The target is a GyrI-like domain-containing protein from Paenibacillus. Its binding site combines helices, strands bearing aromatic and acidic side chains, and several proline-containing loops.

Target sequence: MPIIDIRIVQKPSFKAVGLPISWTPESVNPADNELSKLWGRFNPRANEIPFRVPGKMYGLEQFKPGFKPGDPIDYVACVEVSEAGDIPHGMVSADIPEASYVVVTCKGTINDINSAYGHFWSTWLGQHPEYEVVPGWNFEYYDERFLGNASPDSEYSVWFPVRLRQGGS

The starting binder, a helical minibinder of 70 residues: MNVPELIKEFQKYLDESDDKESAYEEVYNKLYEVLKNSKLSELEQYMIRDYLIGILIFFSWVQEEKKKKQ

Predicted structure:
């Protein structure tokens, strides 16, 4: 079982800067996708970003309300910045709101990351009916415990924004 | 259609499969057909789209491992 920890964490708002893509599930061959190419372009450029908080990387997924099947998903390979600065060529900034998150931590190669998504959507929410998801974003989180995609000793997490349900009717 | 139960069944299938790459591709294709052809609420579509991202991350890593061996 790759999931080693699940907890709720309060995280203040923060600013991120990175390289974006828009990508659609139905228009991509799942065996040949742009996500790995994005990280290959971003990693050598991360040190260009003014005020970057070192040692932490985020895969930020953003979803707009009212989307339909086939609408693109916006994804940003990014770092946190401690304050606003000049945005390097081709990069964007994002402001991530303060939120409570369910943080699902995995240990293993990056292959195991799908278990975090599966557990949150299929199990955790049903077990915690006092919580609801805050739609619109989530992110992957990587720090010094991430020893690379292929290491079975890597630890990494997926952060799902949640809030307590307003009282039941 | 109960999307959380569907995801649970697919995740169990992925966990139990001996041929991970084939199983992930199969699940991706089946969930894409559900997304395309079913009447789903916005939240249900969000669940499926988000789960598909996890599958694409898996394939991204497979492609990187194949490149390193060439």
């Amino acid at each position: 079982m790759p999931i080693i920890d699940i907890r709720i964490v309060q995280k203040p708002s923060f600013k991120a800067v990175g390289l974006p893509i828009s990508w659609t599930p139905e228009s991509v061959n799942p065996a040949d996708n742009e996500l790995s190419k994005l990280w290959g372009r971003f990693n050598p450029r991360a040190n260009e970003i003014p005020f970057r908080v070192p040692g932490k990387m985020y895969g930020l997924e953003q979803f707009k309300p009212g989307f339909k099947p086939g609408d693109p998903i916006d994804y940003v390979a990014c770092v946190e910045v401690s304050e606003a600065g000049d945005i390097p060529h081709g990069m964007v900034s994002a402001d991530i709101p303060e939120a409570s998150y369910v943080v699902v931590t995995c240990k293993g190669t990056i292959n195991d990351i799908n278990s975090a998504y599966g557990h949150f959507w299929s199990t955790w929410l049903g077990q915690h009916p006092e919580y609801e998801v805050v739609p619109g974003w989530n992110f992957e989180y990587y720090d010094e415990r991430f020893l690379g995609n292929a290491s079975p000793d890597s630890e990494y997490s997926v952060w799902f924004p949640v809030r307590l349900r307003q009282g039941g009717s | 259609m109960n999307v959380p139960e569907l995801i649970k069944e697919f995740q169990k299938y992925l966990d139990e499969s001996d041929d991970k790459e084939s199983a992930y591709e199969e699940v991706y294709n089946k969930l894409y057909e559900v997304l395309k052809n079913s009447k789903l609420s916005e939240l249900e579509q969000y669940m499926i789209r988000d789960y598909l991202i996890g599958i694409l991350i898996f394939f991204s890593w497979v492609q990187e491992e194949k490149k390193k061996k060439q």

All structures, and all effects on binding, are computed rather than measured. Each mutant is made from the working design, the best binder so far. Changed residues belong to the binder, and the partners they touch belong to the target.

The Gln11Asn + Ile53Leu change seems to do nothing to predicted binding. In helix 1, the shorter Asn11 loses a hydrogen bond to target Asn114. In helix 3, Leu53 keeps target Trp23 and Glu61 and trades Ile73 for Leu35. A new bond from binder Asp15 to target Ser115 may offset the losses. The starting design stays.

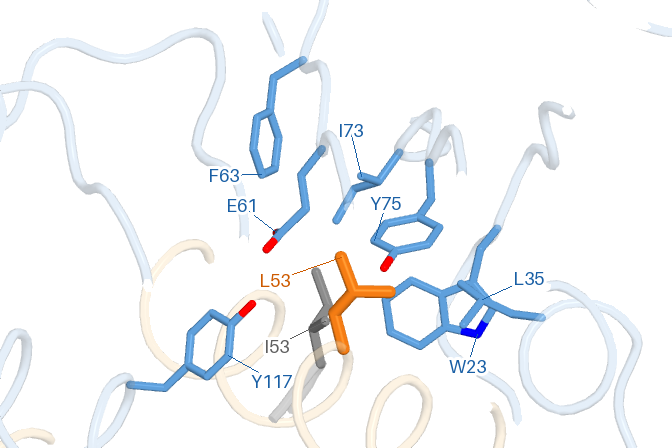
Ile53Leu near target Trp23, Leu35 and Glu61, with the old side chain gray, the new one orange and target residues blue. In every panel, a dashed line is a polar contact in that particular model; some don't hold up in repeat predictions, and the text doesn't count them.

The Asp50Ser + Tyr51Lys + Ile55Asn mutant is predicted to bind far less avidly than the working design. Asp50 normally hydrogen-bonds to target Trp121 and Asn138, while Tyr51 lies against Asn114, Tyr117 and Gly118. The mutant sits differently, with Ser50 against target Pro25 and Asn55 bonded to the Asn111 backbone. Lys51 forms salt bridges with target Glu61 and Glu140, which apparently cannot replace the original fit.

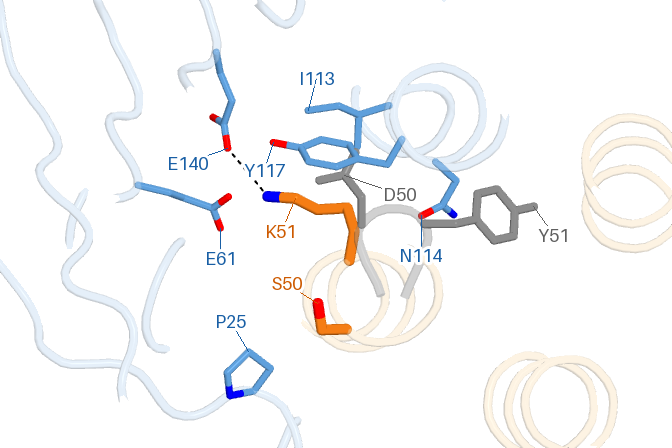
Tyr51Lys and Asp50Ser near target Pro25, Glu61 and Glu140, with the old binder laid onto the new pose.

The modeled complex suggests that Arg49Asn + Asp50Trp greatly loosens binding. Asn49 gives up the arginine's bond to the backbone of target Asp71. Trp50 touches several aromatic rings but forfeits the bonds to target Trp121 and Asn138, so this spot may need a small acceptor despite its aromatic lining.

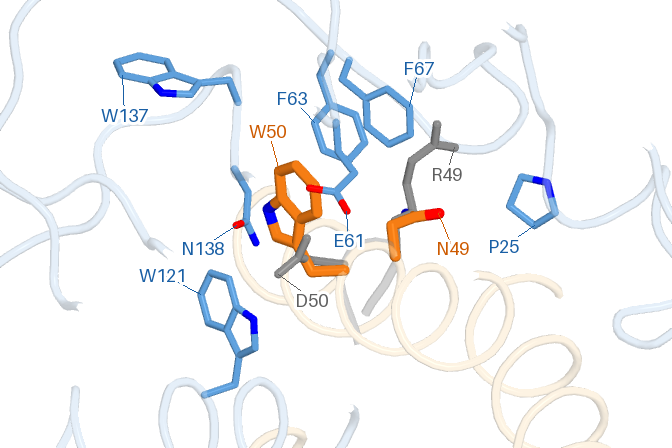
Asp50Trp and Arg49Asn among target Phe63, Phe67, Trp121 and Asn138.

Leu52Met + Leu56Lys + Trp61Phe on the binder raises predicted binding. Met52 settles against target Pro25, which leucine only grazes. Lys56 keeps contact with target Trp23 and adds salt bridges to Asp32 and Glu34, as suits a hydrocarbon stem with a charged tip. The smaller Phe61 retains target Ile110 and Asn149. The salt bridges are a plausible cause, though no change is tested alone. All three enter the working design.

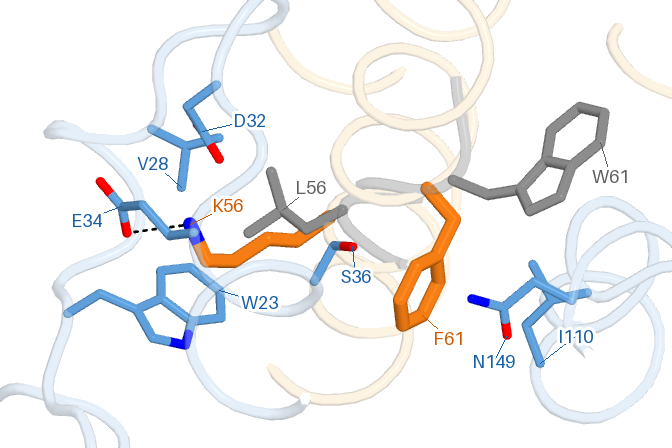
Trp61Phe and Leu56Lys with target Trp23, Asp32, Glu34 and Ile110.

The binder with Leu14His + Gln45Trp + Val62Leu is expected to bind less avidly. Trp45 spreads from target Pro69 onto Phe67 and Lys68, but positions 14 and 62 lose their faint contacts. Binder Glu64 also leaves target Asn33 and Ser36, and these losses may outweigh the added packing.

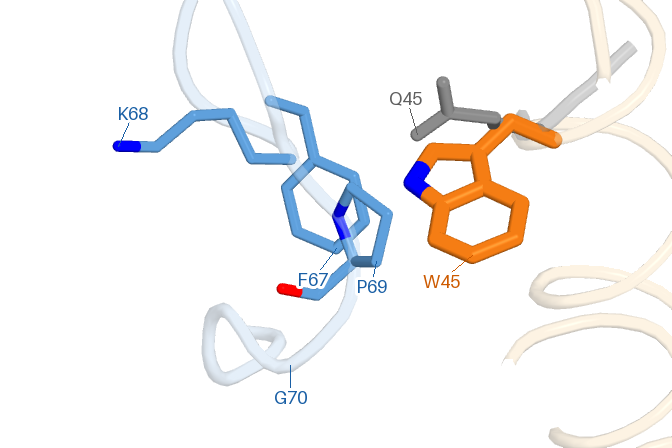
Gln45Trp beside target Phe67, Lys68 and Pro69.

The Gly54Leu + Ile55His + Ser60Ala change seems to hurt badly in the model. Leu54 puts bulk against target Asn114 and Tyr117, and position 55 loses its backbone bond to Asn114. Ala60 lacks the hydroxyl with which serine can bond to the backbone of target Asn33, Leu35 and Ser36. Crowding and lost bonds probably both contribute.

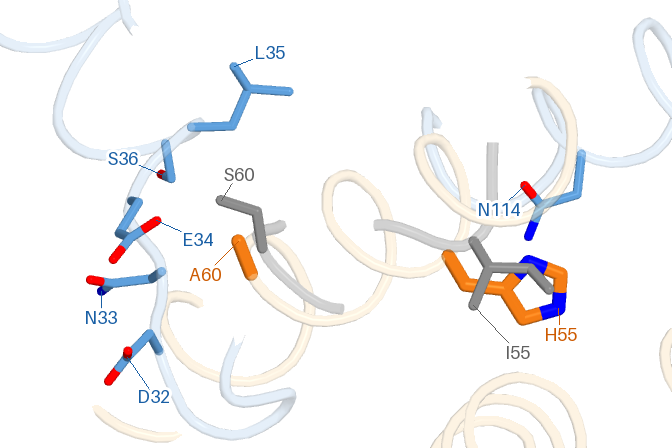
Ser60Ala and Ile55His with target Asn33, Ser36 and Asn114.

The Leu35Ile + Arg49Ser mutant is predicted to bind about as well as the working design, which is retained. Ile35 shifts from target Pro25 to Pro69. Ser49 keeps only target Phe67, shedding the arginine's backbone bonds to Lys68, Pro69 and Asp71. That network thus appears dispensable.

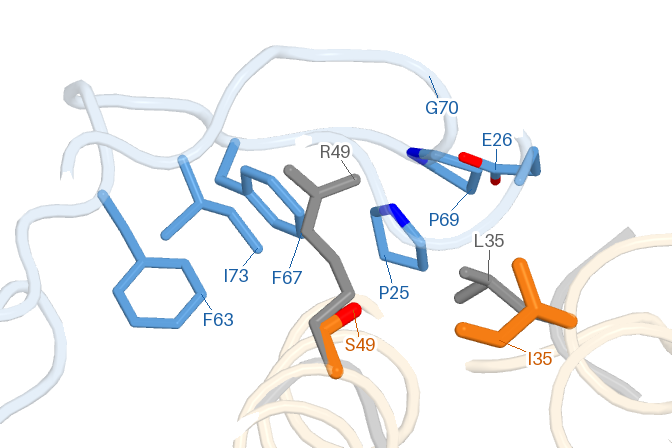
Arg49Ser and Leu35Ile near target Pro25, Phe67 and Pro69.

The modeled complex suggests that Phe59Leu + Phe61Tyr + Gln63Ile does not alter binding. Leu59 moves from target Pro30 to Val28, Ile63 takes up Pro30, and Tyr61 keeps Ile110 and Asn149 while adding Asn111 and Ala150. Packing seems merely redistributed, and the changes are not kept.

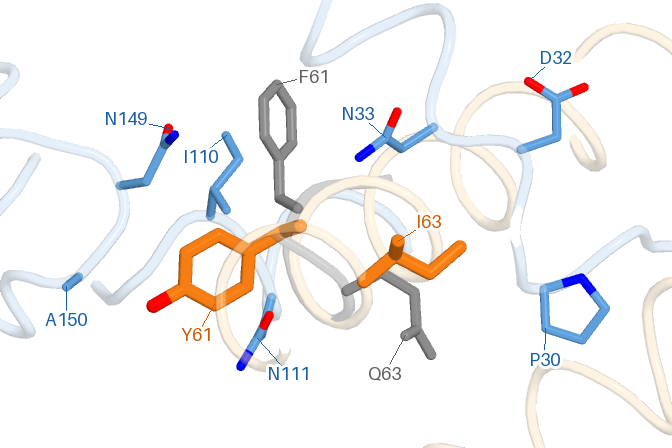
Phe61Tyr and Gln63Ile with target Pro30, Asn33, Ile110 and Asn149.

Tyr32Phe + Lys67Ile on the binder leaves predicted binding flat. In helix 2, the ring at 32 rests on target Pro25 and Glu26 with or without its hydroxyl. Ile67 removes both a bond to target Asn33 and a like charge near Lys37, effects that may cancel.

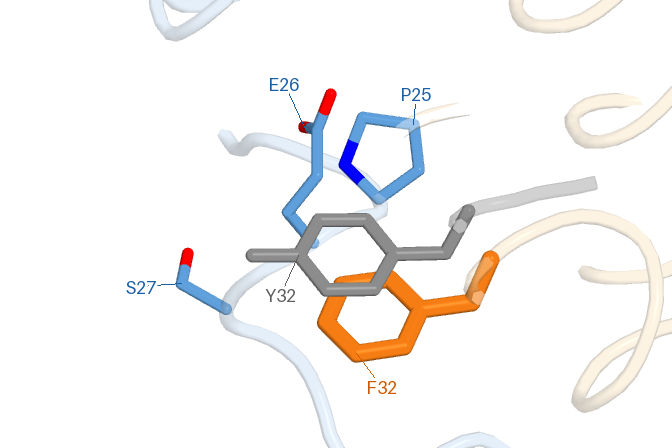
Tyr32Phe against target Pro25 and Glu26.

The binder with Arg49His + Phe58Tyr + Glu64Asn should, by computation, bind as avidly as the working design. His49 preserves much of the arginine's packing without its hydrogen bonds. Tyr58 stays on target Asn111, and the neutral Asn64 bonds to Asn33 and Ser36, suggesting that position 64 needs no charge.

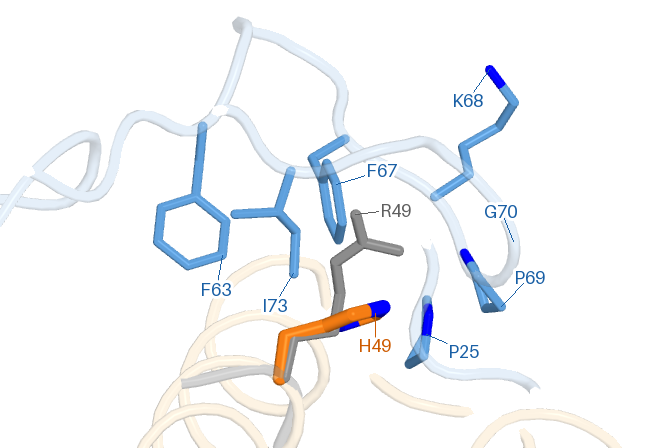
Arg49His among target Pro25, Phe67, Pro69 and Ile73.

The Leu35Thr + Glu64Gln change seems to make no difference to modeled binding. Thr35 leaves target Pro25 and only brushes Pro69. Gln64 exchanges a bond to target Asn33 for bonds to Ser36 and Asn149, so this polar edge appears to offer alternative partners.

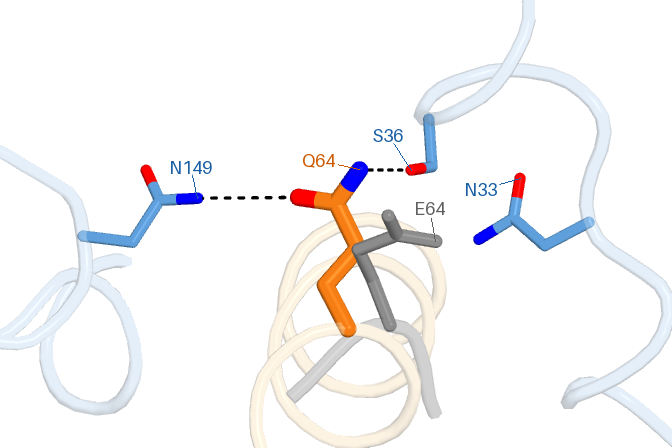
Glu64Gln near target Asn33, Ser36 and Asn149.

The Tyr32Ser + Ser60Val mutant is predicted to match the working design. Ser32 loses target Pro25 but bonds to the Glu26 backbone. Val60 gives up the serine's hydrogen bonds and lies against target Leu35 and Ser36. Losing those bonds is apparently tolerable, perhaps because new contacts compensate.

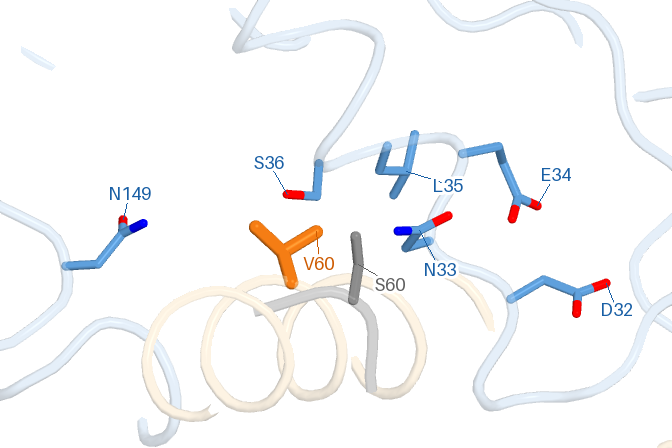
Ser60Val beside target Asn33, Leu35 and Ser36.

The modeled complex suggests that Gly54Met + Glu64Asn loosens binding. Met54 reaches target Tyr117 and Glu140, but Asn64 makes only faint contact, and binder Gln11 and Tyr46 lose bonds to target Asn114 and Gly136. Since Asn64 is tolerated in an earlier mutant, suspicion falls on bulk at 54, where glycine may let the helix lie close.

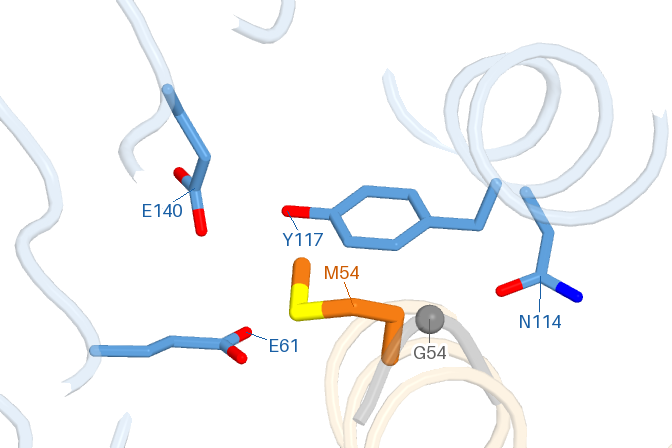
Gly54Met facing target Asn114, Tyr117 and Glu140.

Glu25Met + Glu42Asn + Asp50Leu on the binder lowers predicted binding. Met25 gains packing against target Pro30, but Asn42 loses the bond to the Gly66 backbone. Leu50 touches target Phe63 and Trp121, yet its side chain cannot accept hydrogen bonds. Either polar loss could explain the decline.

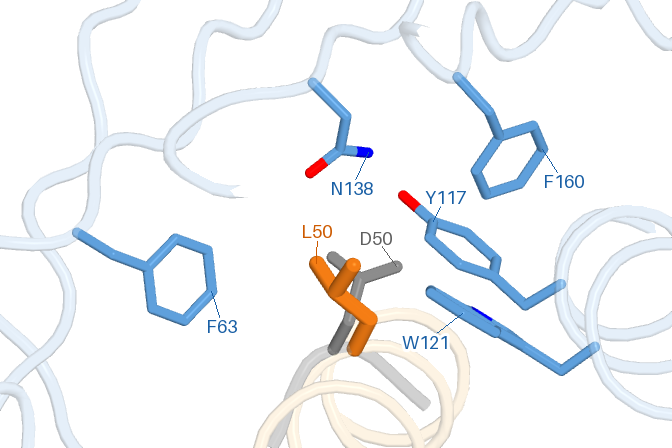
Asp50Leu among target Phe63, Trp121 and Asn138.

The binder with Pro4His + Glu25Lys + Phe61Leu is expected to bind less avidly. His4 gains a bond to the backbone of target Trp121, and position 25 still hardly reaches Pro30. Leu61 holds target Ile110 and Asn149 but loses Ser36. The missing ring may matter, though the contacts give no clear explanation.

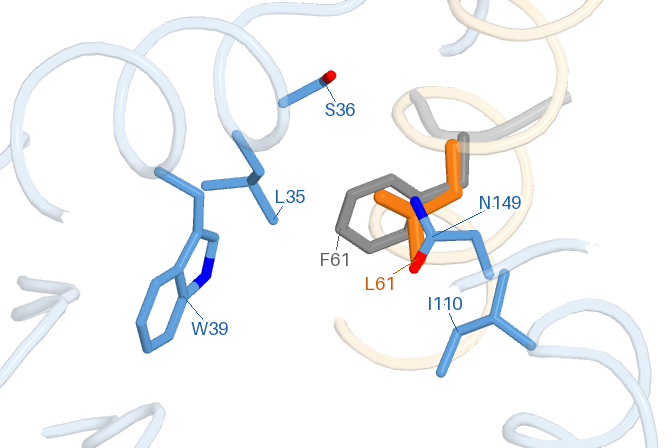
Phe61Leu near target Ser36, Ile110 and Asn149.

The Lys8Arg + Gln45Thr + Phe58Asp change seems neutral in the model. Arg8 bonds to the backbone of target Ser122, and Thr45 adds Phe67 and Lys68 to its contact with Pro69. Asp58 remains on target Asn111 and bonds to the Asn114 backbone, so a ring appears optional there.

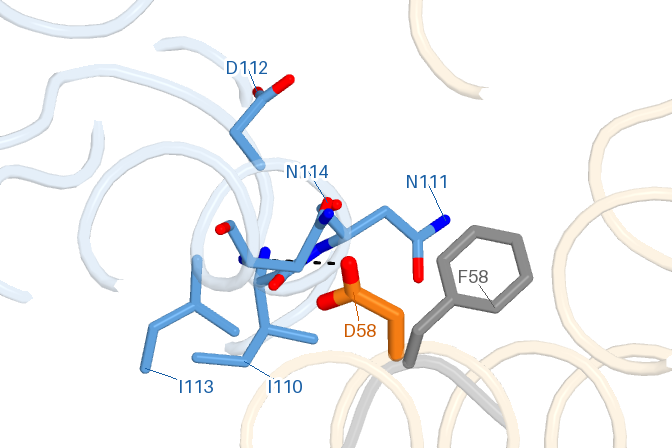
Phe58Asp beside target Asn111 and Asn114.

The Met47Trp + Glu65Val mutant is predicted to bind about as well as the working design, which again stands. Trp47 meets target Trp121 as methionine does. Val65 gains packing against target Thr109, Asn111 and Ala150, while binder Glu64 trades target Asn33 and Ser36 for Asn149. The extra contact brings no evident benefit.

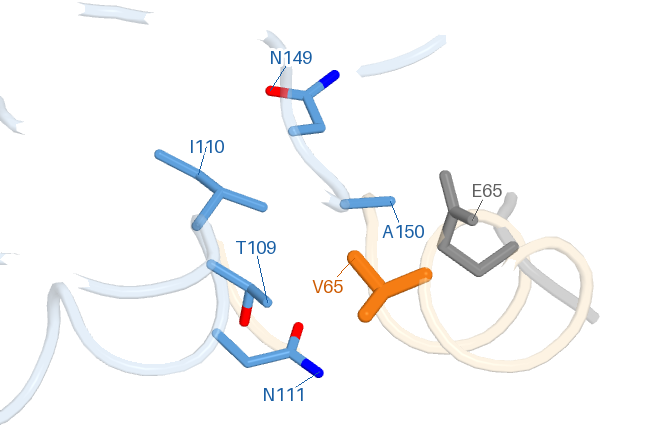
Glu65Val near target Thr109, Asn111 and Ala150.

The modeled complex suggests that Arg49Ala + Ser60Asp tightens binding. Ala49 retains only target Phe67. Asp60 bonds to the backbone of target Glu34, Leu35 and Ser36 and adds a bond to the Ser36 side chain. A carboxylate suits such a spot, since backbone amides at the start of a helix lack partners. With the similar trimming in Arg49Ser appearing neutral, Asp60 is the likelier contributor, although it is not tested alone. Both changes enter the working design.

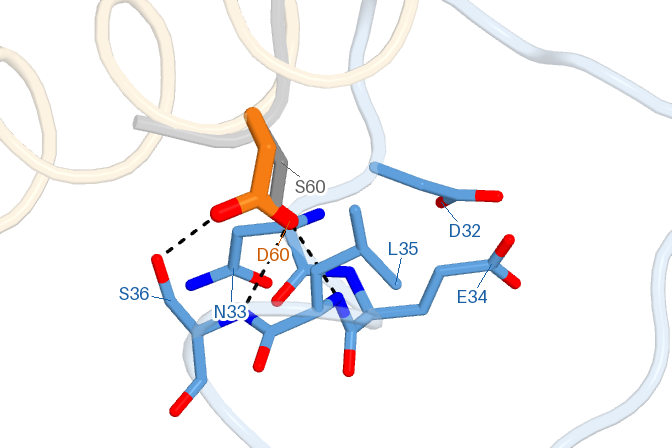
Ser60Asp beside target Glu34, Leu35 and Ser36.

Leu14Tyr + Glu42Gly on the binder brings predicted binding down. Tyr14 only grazes target Asn111, and Gly42 abandons the glutamate's hydrogen bond and packing at Gly66. Binder Tyr28 and Tyr46 also lose bonds to the target backbone, perhaps because glycine makes the start of helix 3 more flexible.

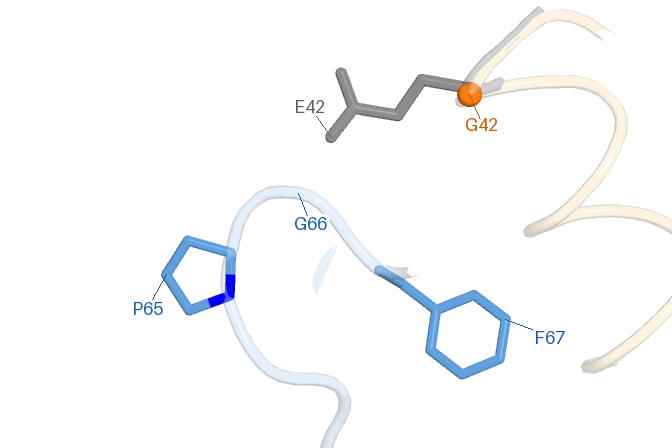
Glu42Gly near target Pro65, Gly66 and Phe67.

The best design overall carries Arg49Ala + Leu52Met + Leu56Lys + Ser60Asp + Trp61Phe. It is predicted to bind better than the starting design, with a confidently modeled interface.

Final sequence: MNVPELIKEFQKYLDESDDKESAYEEVYNKLYEVLKNSKLSELEQYMIADYMIGIKIFFDFVQEEKKKKQ

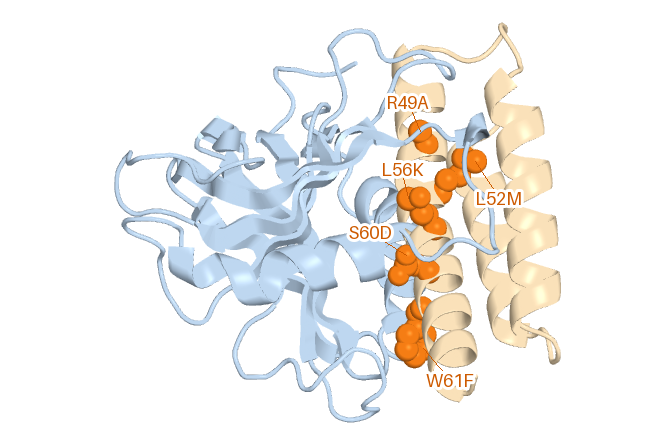
The final complex, with the target pale blue, the binder pale orange and side chains that differ from the start as orange spheres.

The predictions favor an interface carried by binder helix 3, with hydrogen-bond acceptors spaced along it: Glu42 at target Gly66, Asp50 at target Trp121 and Asn138, and Asp60 at target Glu34 to Ser36. Alongside these they favor Tyr51 against target Asn114 and Tyr117, Met52 on target Pro25, Lys56 spanning target Trp23 and Glu34, and an aromatic ring at 61 against target Ile110 and Asn149. Binder position 49 can be small, and positions 32, 35, 58 and 64 tolerate varied side chains.

Because the changes come in groups, each preference is an inference. On that footing, the predictions argue against bulk at binder Gly54, hydrophobic replacements for Asp50, and removal of Glu42, even when the mutant gains packing elsewhere.